# Designing a minibinder against an ArsR family regulator

The target is a bacterial transcriptional regulator of the ArsR family, or possibly one domain of it. The site is a mostly helical surface that mixes nonpolar and charged side chains and extends into the C-terminal tail.

Target sequence: MNDQCCQIFHALGDKTRLKILELLKEKEICVTDICTHFDMTQPSISHHLDILKRAGLVSSEKRGREVYYTFKKDILVECCGKQFSVFDLALKPK

Starting binder, 89 residues: GSEFEEYEVEPMSREEVIKKLEKNLEKEKDLVNRLMLMASLYVLKKKKPIKIEYVFDAVEEVRKKYPNLSEESLEEILAFVTAVYLYVR

In silico complex, binder last:
């Protein structure tokens, strides 16, 4: 099993992390704005973001005083693409 | 006017994906593959708007019904259903 795909699958196993990815689905968002969607401390959200980042599911960029996060949708296609092909699904990230 | 992204790979509609998943389920014999298909169908057949919480709910039902599945298999199912959710409109 690909080590990065194992990390990706594990990172997806948390409801908070899935909700973070849903927020990032359409656009990049700074960490401050991500935190407004949760009843959690910023260090706790940053911990989840670090897990996602280490798995390659998100990337971050400092822009001025804020850190922006981007969902790396292509990595899921790389890990799930064989199964998409087996099921004859034509699904690709936007 | 501007063009939509329609000229890339044409995204399958929700209804088209549902039909494909159902067709695959008719012939699929591998338990993990069957669960991927069934959980994806569960999510896609929910009332709009489809929520990421439905993905987690579907996988938790799999965990309850198949307590002997490995954690690796559950994670694979979750990843597949999440990808379907994210790429289907």
């Amino acid at each position: 099993m690909n080590d990065q795909c194992c990390q990706i699958f594990h990172a997806l196993g948390d409801k908070t992390r899935l909700k973070i990815l849903e927020l990032l689905k359409e656009k990049e968002i700074c960490v401050t704005d991500i935190c407004t969607h949760f009843d959690m401390t910023q260090p706790s959200i940053s911990h989840h973001l670090d897990i996602l980042k280490r798995a390659g599911l998100v990337s971050s960029e400092k822009r001025g005083r804020e850190v922006y996060y981007t969902f790396k949708k292509d990595i899921l296609v790389e890990c799930c693409g064989k199964q998409f092909s087996v099921f004859d699904l034509a699904l690709k990230p936007k | 006017g501007s063009e939509f992204e329609e000229y890339e790979v044409e995204p399958m509609s929700r209804e088209e994906v549902i039909k494909k998943l159902e067709k695959n389920l008719e012939k699929e014999k591998d338990l993990v593959n069957r669960l991927m298909l069934m959980a994806s169908l569960y999510v896609l057949k929910k009332k709009k708007p489809i929520k990421i919480e439905y993905v987690f709910d579907a996988v938790e039902e799999v965990r309850k019904k198949y307590p002997n599945l490995s954690e690796e298999s559950l994670e694979e199912i979750l990843a597949f259903v999440t990808a379907v959710y994210l790429y289907v409109r």

Nothing here is measured: structures are computed, and every verdict on binding rests on how a predicted interface scores.

At the start, binder helices 1 and 2 gather around target F87 and its neighbors, and helix 3 lies against target K15 to E22. Helix 4 runs from target F9 to the region of F71 and F84. Each step makes substitutions in the incumbent, the best design so far, and is compared with it.

## Step 1: E8N + L86F

E8N + L86F is expected to enhance affinity. In helix 4, binder L86 touches target K25 and F71. Phenylalanine keeps those partners and adds L21, E22 and K73, so the ring plausibly fills this patch better, lying against nonpolar groups and the carbon stems of charged residues. Binder N8, in the strand, picks up target K94, where glutamate has no steady partner. Although binder Y87 loses its hydrogen bond to the target K73 backbone, both substitutions carry forward.

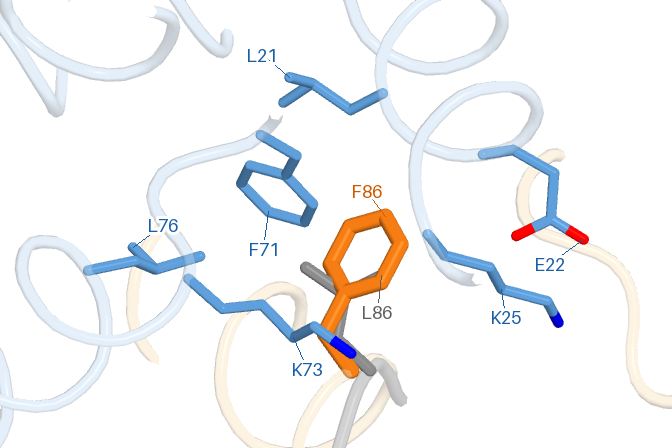
L86F beside target L21, K25 and F71, with the old side chain gray, the new one orange and target residues blue. The close-ups each come from a single predicted structure, whose polar contacts are dashed; a bond that most other predictions lack is treated as absent in the text.

## Step 2: E3L + F86L

E3L + F86L underperforms in silico. Binder loop position 3 has no steady target contact as either residue, while leucine at 86 gives up target L21, E22 and K73. This near reversal of step 1 suggests that the ring supplies much of the earlier gain. The incumbent keeps F86.

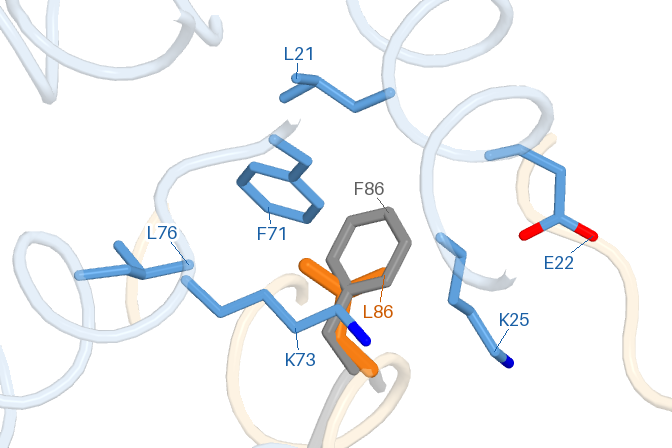
F86L among target L21, E22, K25, F71 and K73.

## Step 3: K20R + I52D + F86Y

K20R + I52D + F86Y is expected to reduce affinity sharply. The complex cannot be modelled with confidence, so only the old contacts can guide us. Binder K20 forms a salt bridge with target D88, I52 rests on target L18 and E22, and F86 occupies its patch. Aspartate at 52 could replace nonpolar packing with repulsion from E22, but no substitution can be singled out. None is kept.

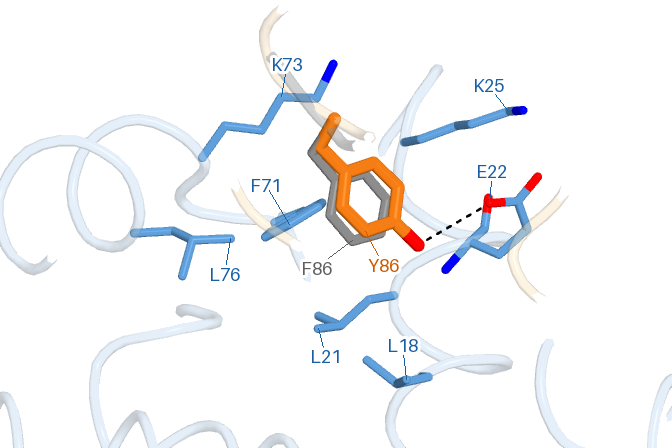
F86Y with target L21, E22, K25 and F71.

## Step 4: E76V + L78M + A83K

E76V + L78M + A83K leaves predicted affinity about the same. All three lie in helix 4. Binder V76 keeps target F9 and adds F84, while M78 trades target L12 for L18. Binder K83 leaves target C80 and F84 but hydrogen-bonds to the backbone of V77 and C79. Elsewhere, binder N33 and M36 lose target Q83. Gains and losses may cancel, and the incumbent stays.

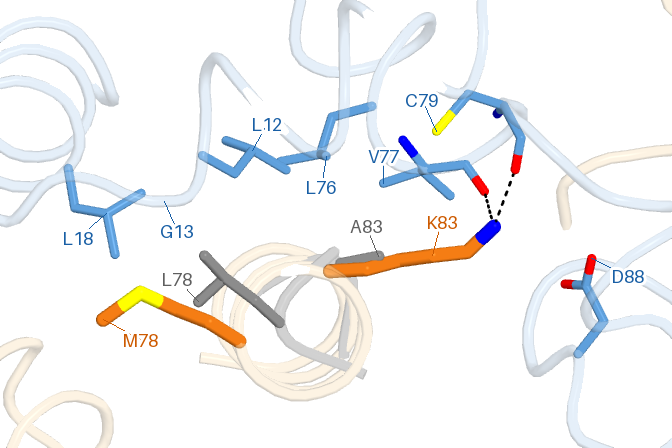
A83K and L78M near target L12, L18, L76, V77 and C79.

## Step 5: E5G + V9I + F56I

E5G + V9I + F56I outperforms the incumbent in silico. Binder I9 meets target L91 just as valine does, and I56, in helix 3, retains phenylalanine's partners, target K15 and L18. The visible gain is a backbone hydrogen bond between binder E6 and target K94. Glycine at 5 may give that loop the freedom to pair with the tail, though its effect is not isolated. All three carry forward.

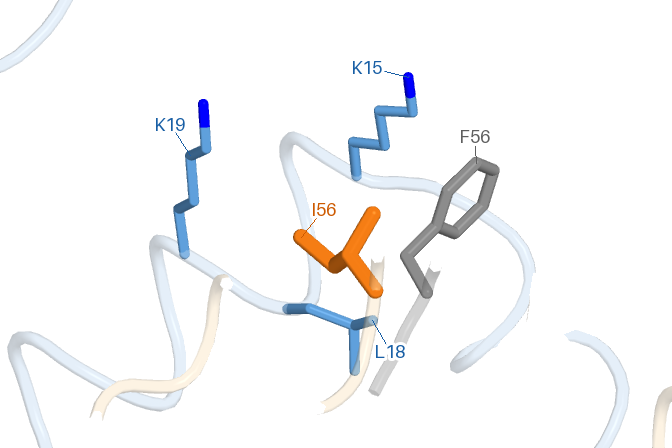
F56I against target K15, L18 and K19.

## Step 6: L78F + F86Y

With L78F + F86Y, a large drop in affinity is expected. Binder F78 shifts from target L12 to G13 and L18. Binder Y86 gains hydrogen bonds to target E22 but loses L21. New hydrogen bonds need not repay the cost of stripping water from a hydroxyl, and the ring at 78 may also crowd its site. Both are discarded.

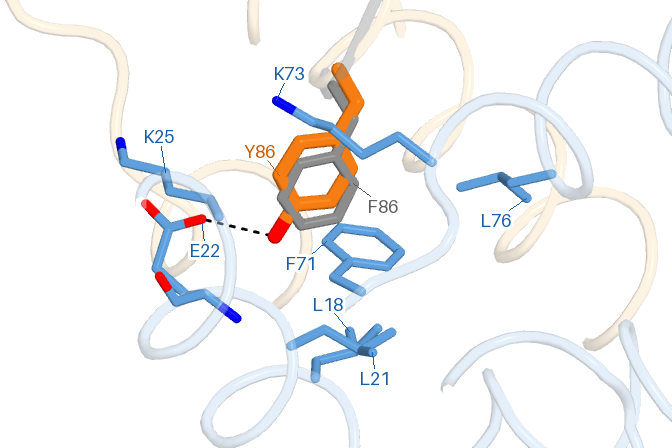
F86Y near target L21, E22, K25 and F71.

## Step 7: I52L + I56M

I52L + I56M is expected to reduce affinity. Both helix 3 positions keep their partners: target L18, K19 and E22 for 52, and K15 and L18 for 56. Farther away, binder L78 and T82 lose target L12. Changed side-chain shapes may shift how the neighboring helix sits, even with local contacts intact. The isoleucines stay.

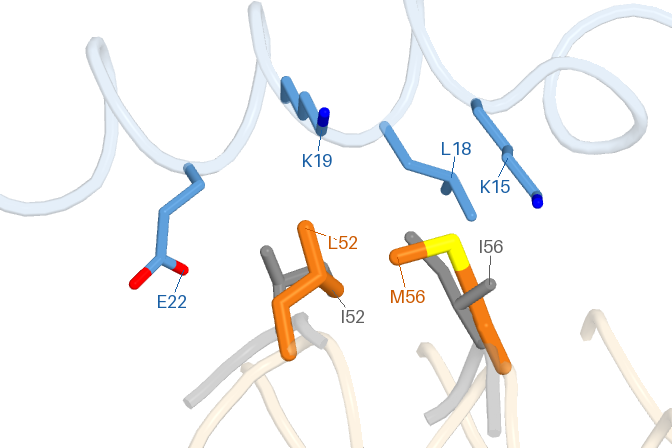
I52L and I56M along target K15, L18, K19 and E22.

## Step 8: E76Q + A79V + A83L

E76Q + A79V + A83L underperforms by a wide margin in silico. Binder Q76 lets go of target F9, while V79 keeps it, and L83 retains alanine's partners, target L76, C80 and F84. Extra bulk could push helix 4 outward. Yet lysine at 83 is tolerated in step 4, so size alone at that position cannot explain the result. The incumbent is unchanged.

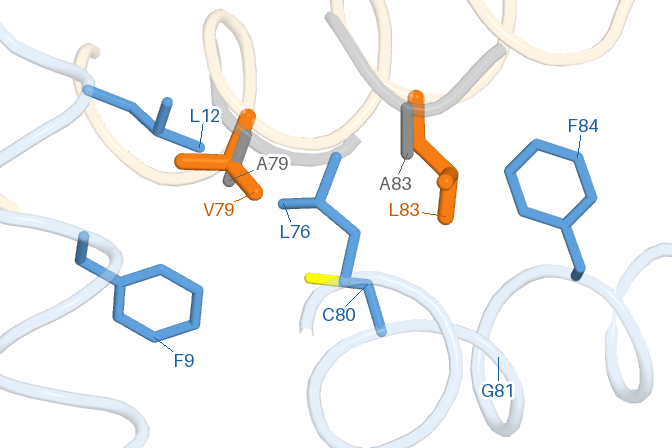
A83L and A79V facing target F9, L76, C80 and F84.

## Step 9: T82V + F86L

Predicted affinity falls with T82V + F86L. Binder T82 sits against target L12 and L76, whereas valine only grazes L18 and L76. Leucine at 86 again loses target L21 and E22, and binder Y85 stops packing against E22. The echo of step 2 supports a preference for the ring and leaves valine's own effect uncertain. Neither is adopted.

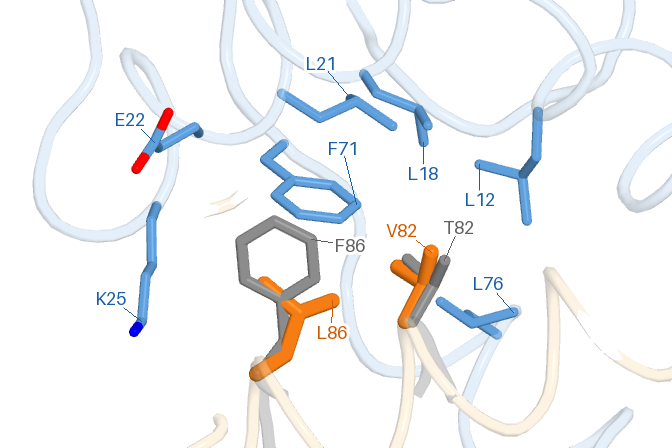
F86L and T82V with target L12, L21, E22, F71 and L76.

## Step 10: E3D + L21P + N24V

E3D + L21P + N24V is expected to reduce affinity greatly. Binder D3 gains a salt bridge with target K94, and P21 touches target L89. However, valine at 24 cannot make asparagine's hydrogen bond to the target F87 backbone, and binder M12 and K20 lose target L89. Proline also lacks the backbone NH that a helix uses, so helix 1 may be distorted. The set is dropped.

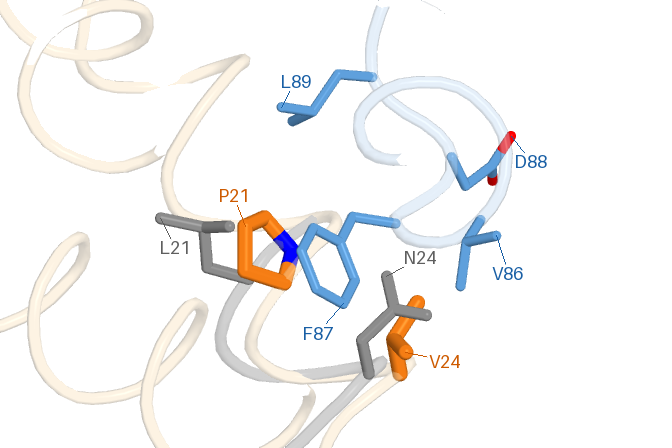
N24V and L21P beside target F87, D88 and L89.

## Step 11: I56Q + E76D + L78F

I56Q + E76D + L78F falls far behind the incumbent in silico. Binder Q56 still meets target K15 and L18, but brings a polar amide to the leucine. The shorter D76 hardly reaches target F9. Binder F78 keeps target L12 and adds L18, yet this is its second appearance in a large loss. That raises suspicion of the ring without isolating it. Nothing carries forward.

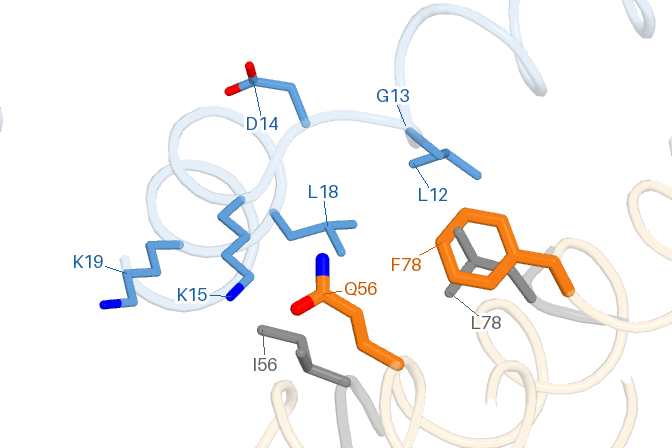
I56Q and L78F near target L12, K15 and L18.

## Step 12: G5F + F86Q

G5F + F86Q brings a steep fall in predicted affinity. Binder F5 gains contacts with target E78 and K94, while glutamine at 86 retains only target F71, losing L21, E22 and K25. A flexible, polar side chain is probably a poor replacement for the ring, consistent with the other variants at 86. The incumbent stands.

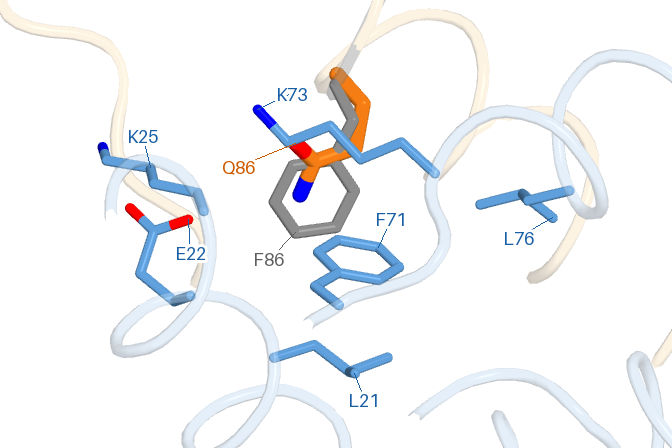
F86Q among target L21, E22, K25 and F71.

## Step 13: I9L + M36I + F80M

I9L + M36I + F80M underperforms in silico. Binder L9 adds target V77, but I36, in helix 2, loses target Q83. In helix 4, M80 keeps target F84 and F87 and exchanges Q83 and L89 for C80. Binder M12 also loses target L89 and A90. Looser packing around the start of the target's tail is a plausible cause, and all three are set aside.

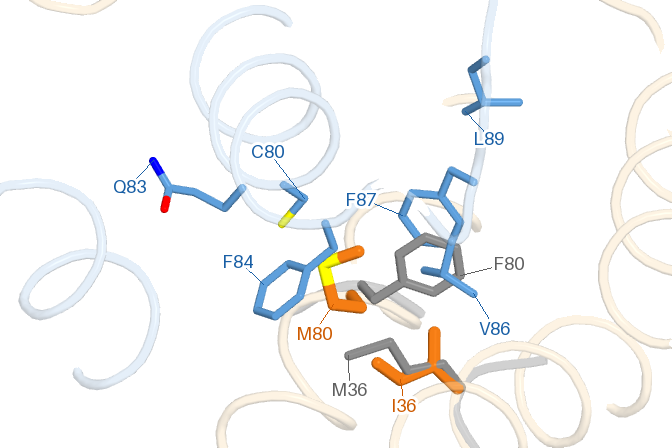
F80M and M36I around target Q83, F84, F87 and L89.

## Step 14: Y7M + E28N

Y7M + E28N makes little difference to predicted affinity. Binder Y7 lies along target L91, K92 and P93, while methionine only brushes L91, and the backbone hydrogen bonds from binder E6 and N8 to the tail disappear. Loop position 28 stays at the fringe of target F87. The contacts do not explain why these losses cost so little. The incumbent is retained.

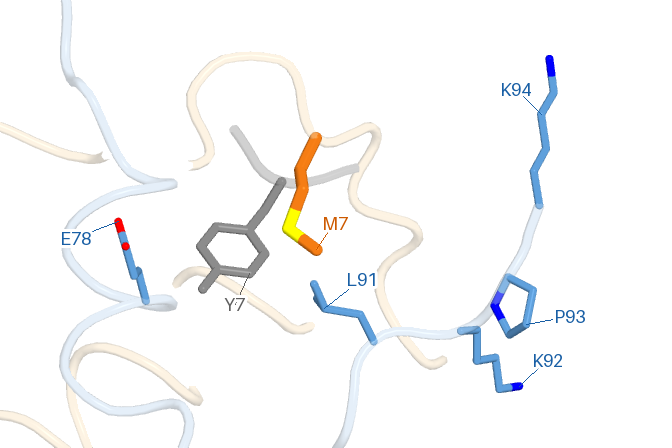
Y7M alongside target L91, K92, P93 and K94.

## Step 15: E28Q + N33F

E28Q + N33F performs on a par with the incumbent in silico. Binder position 28 remains peripheral. In helix 2, F33 keeps target F87 but gives up asparagine's hydrogen bond to target Q83. Either that bond contributes little or aromatic packing compensates for it. Neither substitution is kept.

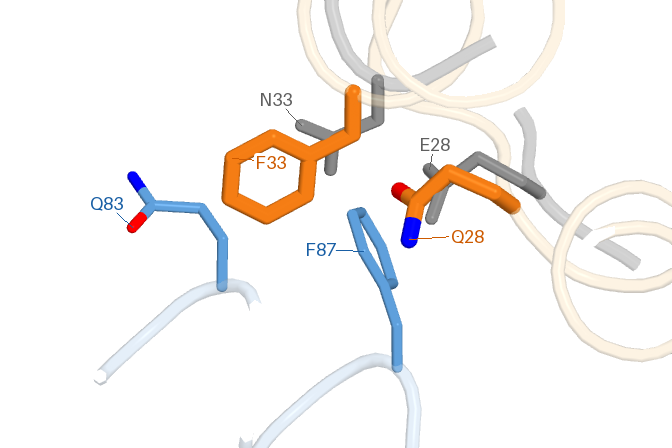
N33F and E28Q near target Q83 and F87.

## Step 16: E75L + R89Q

E75L + R89Q is expected to enhance affinity. Binder E75 hydrogen-bonds to target H10, whereas leucine packs against both F9 and H10, a suitable nonpolar cover for two rings. At the binder's C-terminus, arginine has no steady partner, while Q89 hydrogen-bonds to target K25 and removes a positive charge from its vicinity. Binder F86 also gains a backbone hydrogen bond with target K73. Either substitution could account for the gain, and both carry forward.

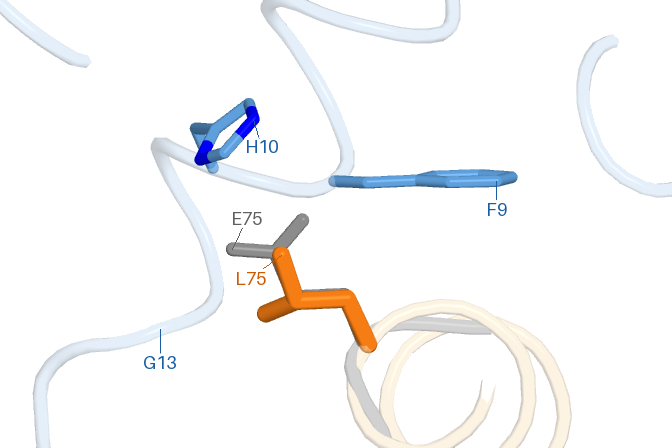
E75L against target F9, H10 and G13.

## Step 17: L37S + L75I

A reduction in affinity is expected for L37S + L75I. Binder I75 keeps leucine's partners, target F9 and H10. In helix 2, the small, polar S37 largely loses target F87, and the hydrogen bonds from binder N24 and N33 to the target vanish. Poorer enclosure of F87 is the more visible explanation, though isoleucine's shape may contribute. Both leucines remain.

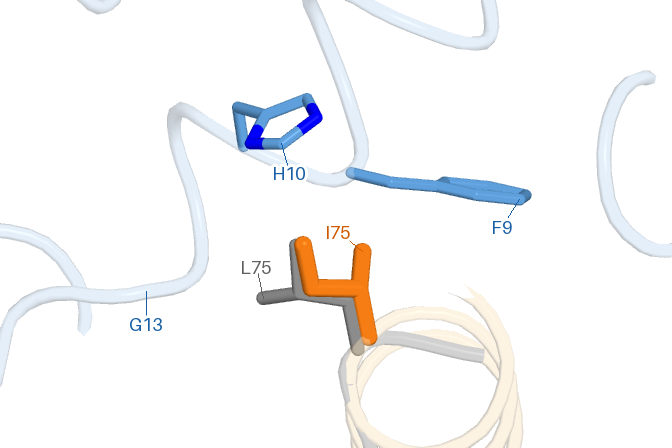
L75I beside target F9 and H10.

## Step 18: E6K + L37I

E6K + L37I leaves expected affinity essentially unchanged. Binder position 6 bonds to target K94 through its backbone, which may be why reversing its charge is tolerated. Binder I37 preserves the contact with target F87, suggesting that either of these bulky aliphatic residues can serve there. The incumbent stays.

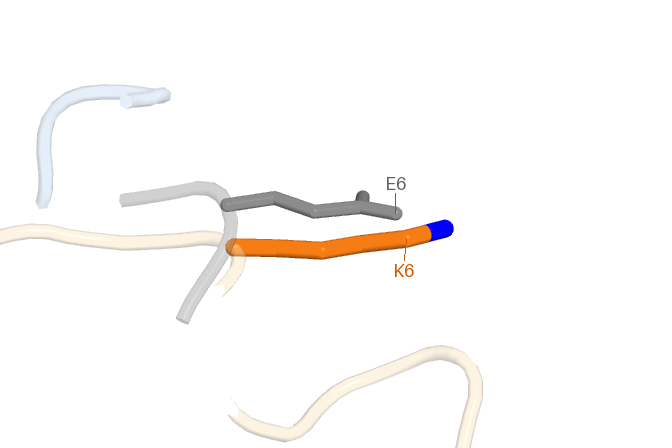
E6K, with no target residue near enough to be drawn.

## Step 19: I52K + L75V

I52K + L75V underperforms markedly in silico. Binder K52 loses target E22 and puts a positive charge by target L18 and K19, a likely mismatch. The shorter V75 keeps target F9 but exchanges H10 for M1 and C5, while binder E76 and A79 both lose F9. Either change could unsettle the interface, and neither is kept.

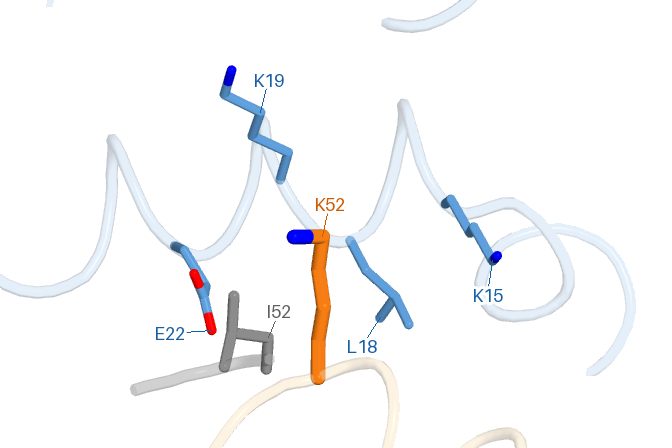
I52K near target K15, L18, K19 and E22.

## The final design

The best design comes from step 16 and carries E5G + E8N + V9I + F56I + E75L + L86F + R89Q. It far outperforms the starting binder in silico, and its interface is predicted with confidence.

Final sequence: GSEFGEYNIEPMSREEVIKKLEKNLEKEKDLVNRLMLMASLYVLKKKKPIKIEYVIDAVEEVRKKYPNLSEESLLEILAFVTAVYFYVQ

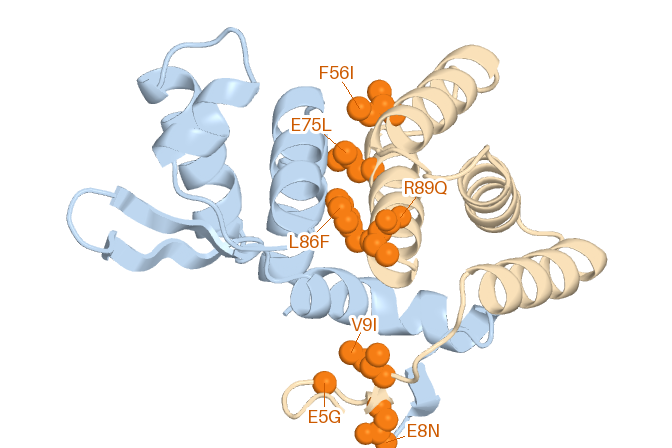
The final complex, with the target pale blue, the binder pale orange and side chains that differ from the start as orange spheres.

## What this target wants

The predictions favor a well-fitted, largely nonpolar helix 4. The best-supported choice is phenylalanine at binder position 86, against target L21, E22, K25, F71 and K73; every design that replaces it with leucine, tyrosine or glutamine falls behind. Binder L75 covers target F9 and H10, L78 and T82 meet target L12, and F80 meets target F84 and F87. Binder Q89 adds a hydrogen bond to target K25.

In helix 3, the predictions favor isoleucines at 52 and 56 over target L18. Around target F87, they favor leucine or isoleucine at binder position 37, with N24 bonding to the target backbone. The binder's N-terminal segment pairs with the target's tail through backbone hydrogen bonds, and positions 6, 7, 28 and 33 appear tolerant of the changes tried.

The same predictions argue against charge at binder position 52, polar residues at 37 and 56, phenylalanine at 78 and proline in helix 1. These warnings are provisional, because each substitution is tested alongside others.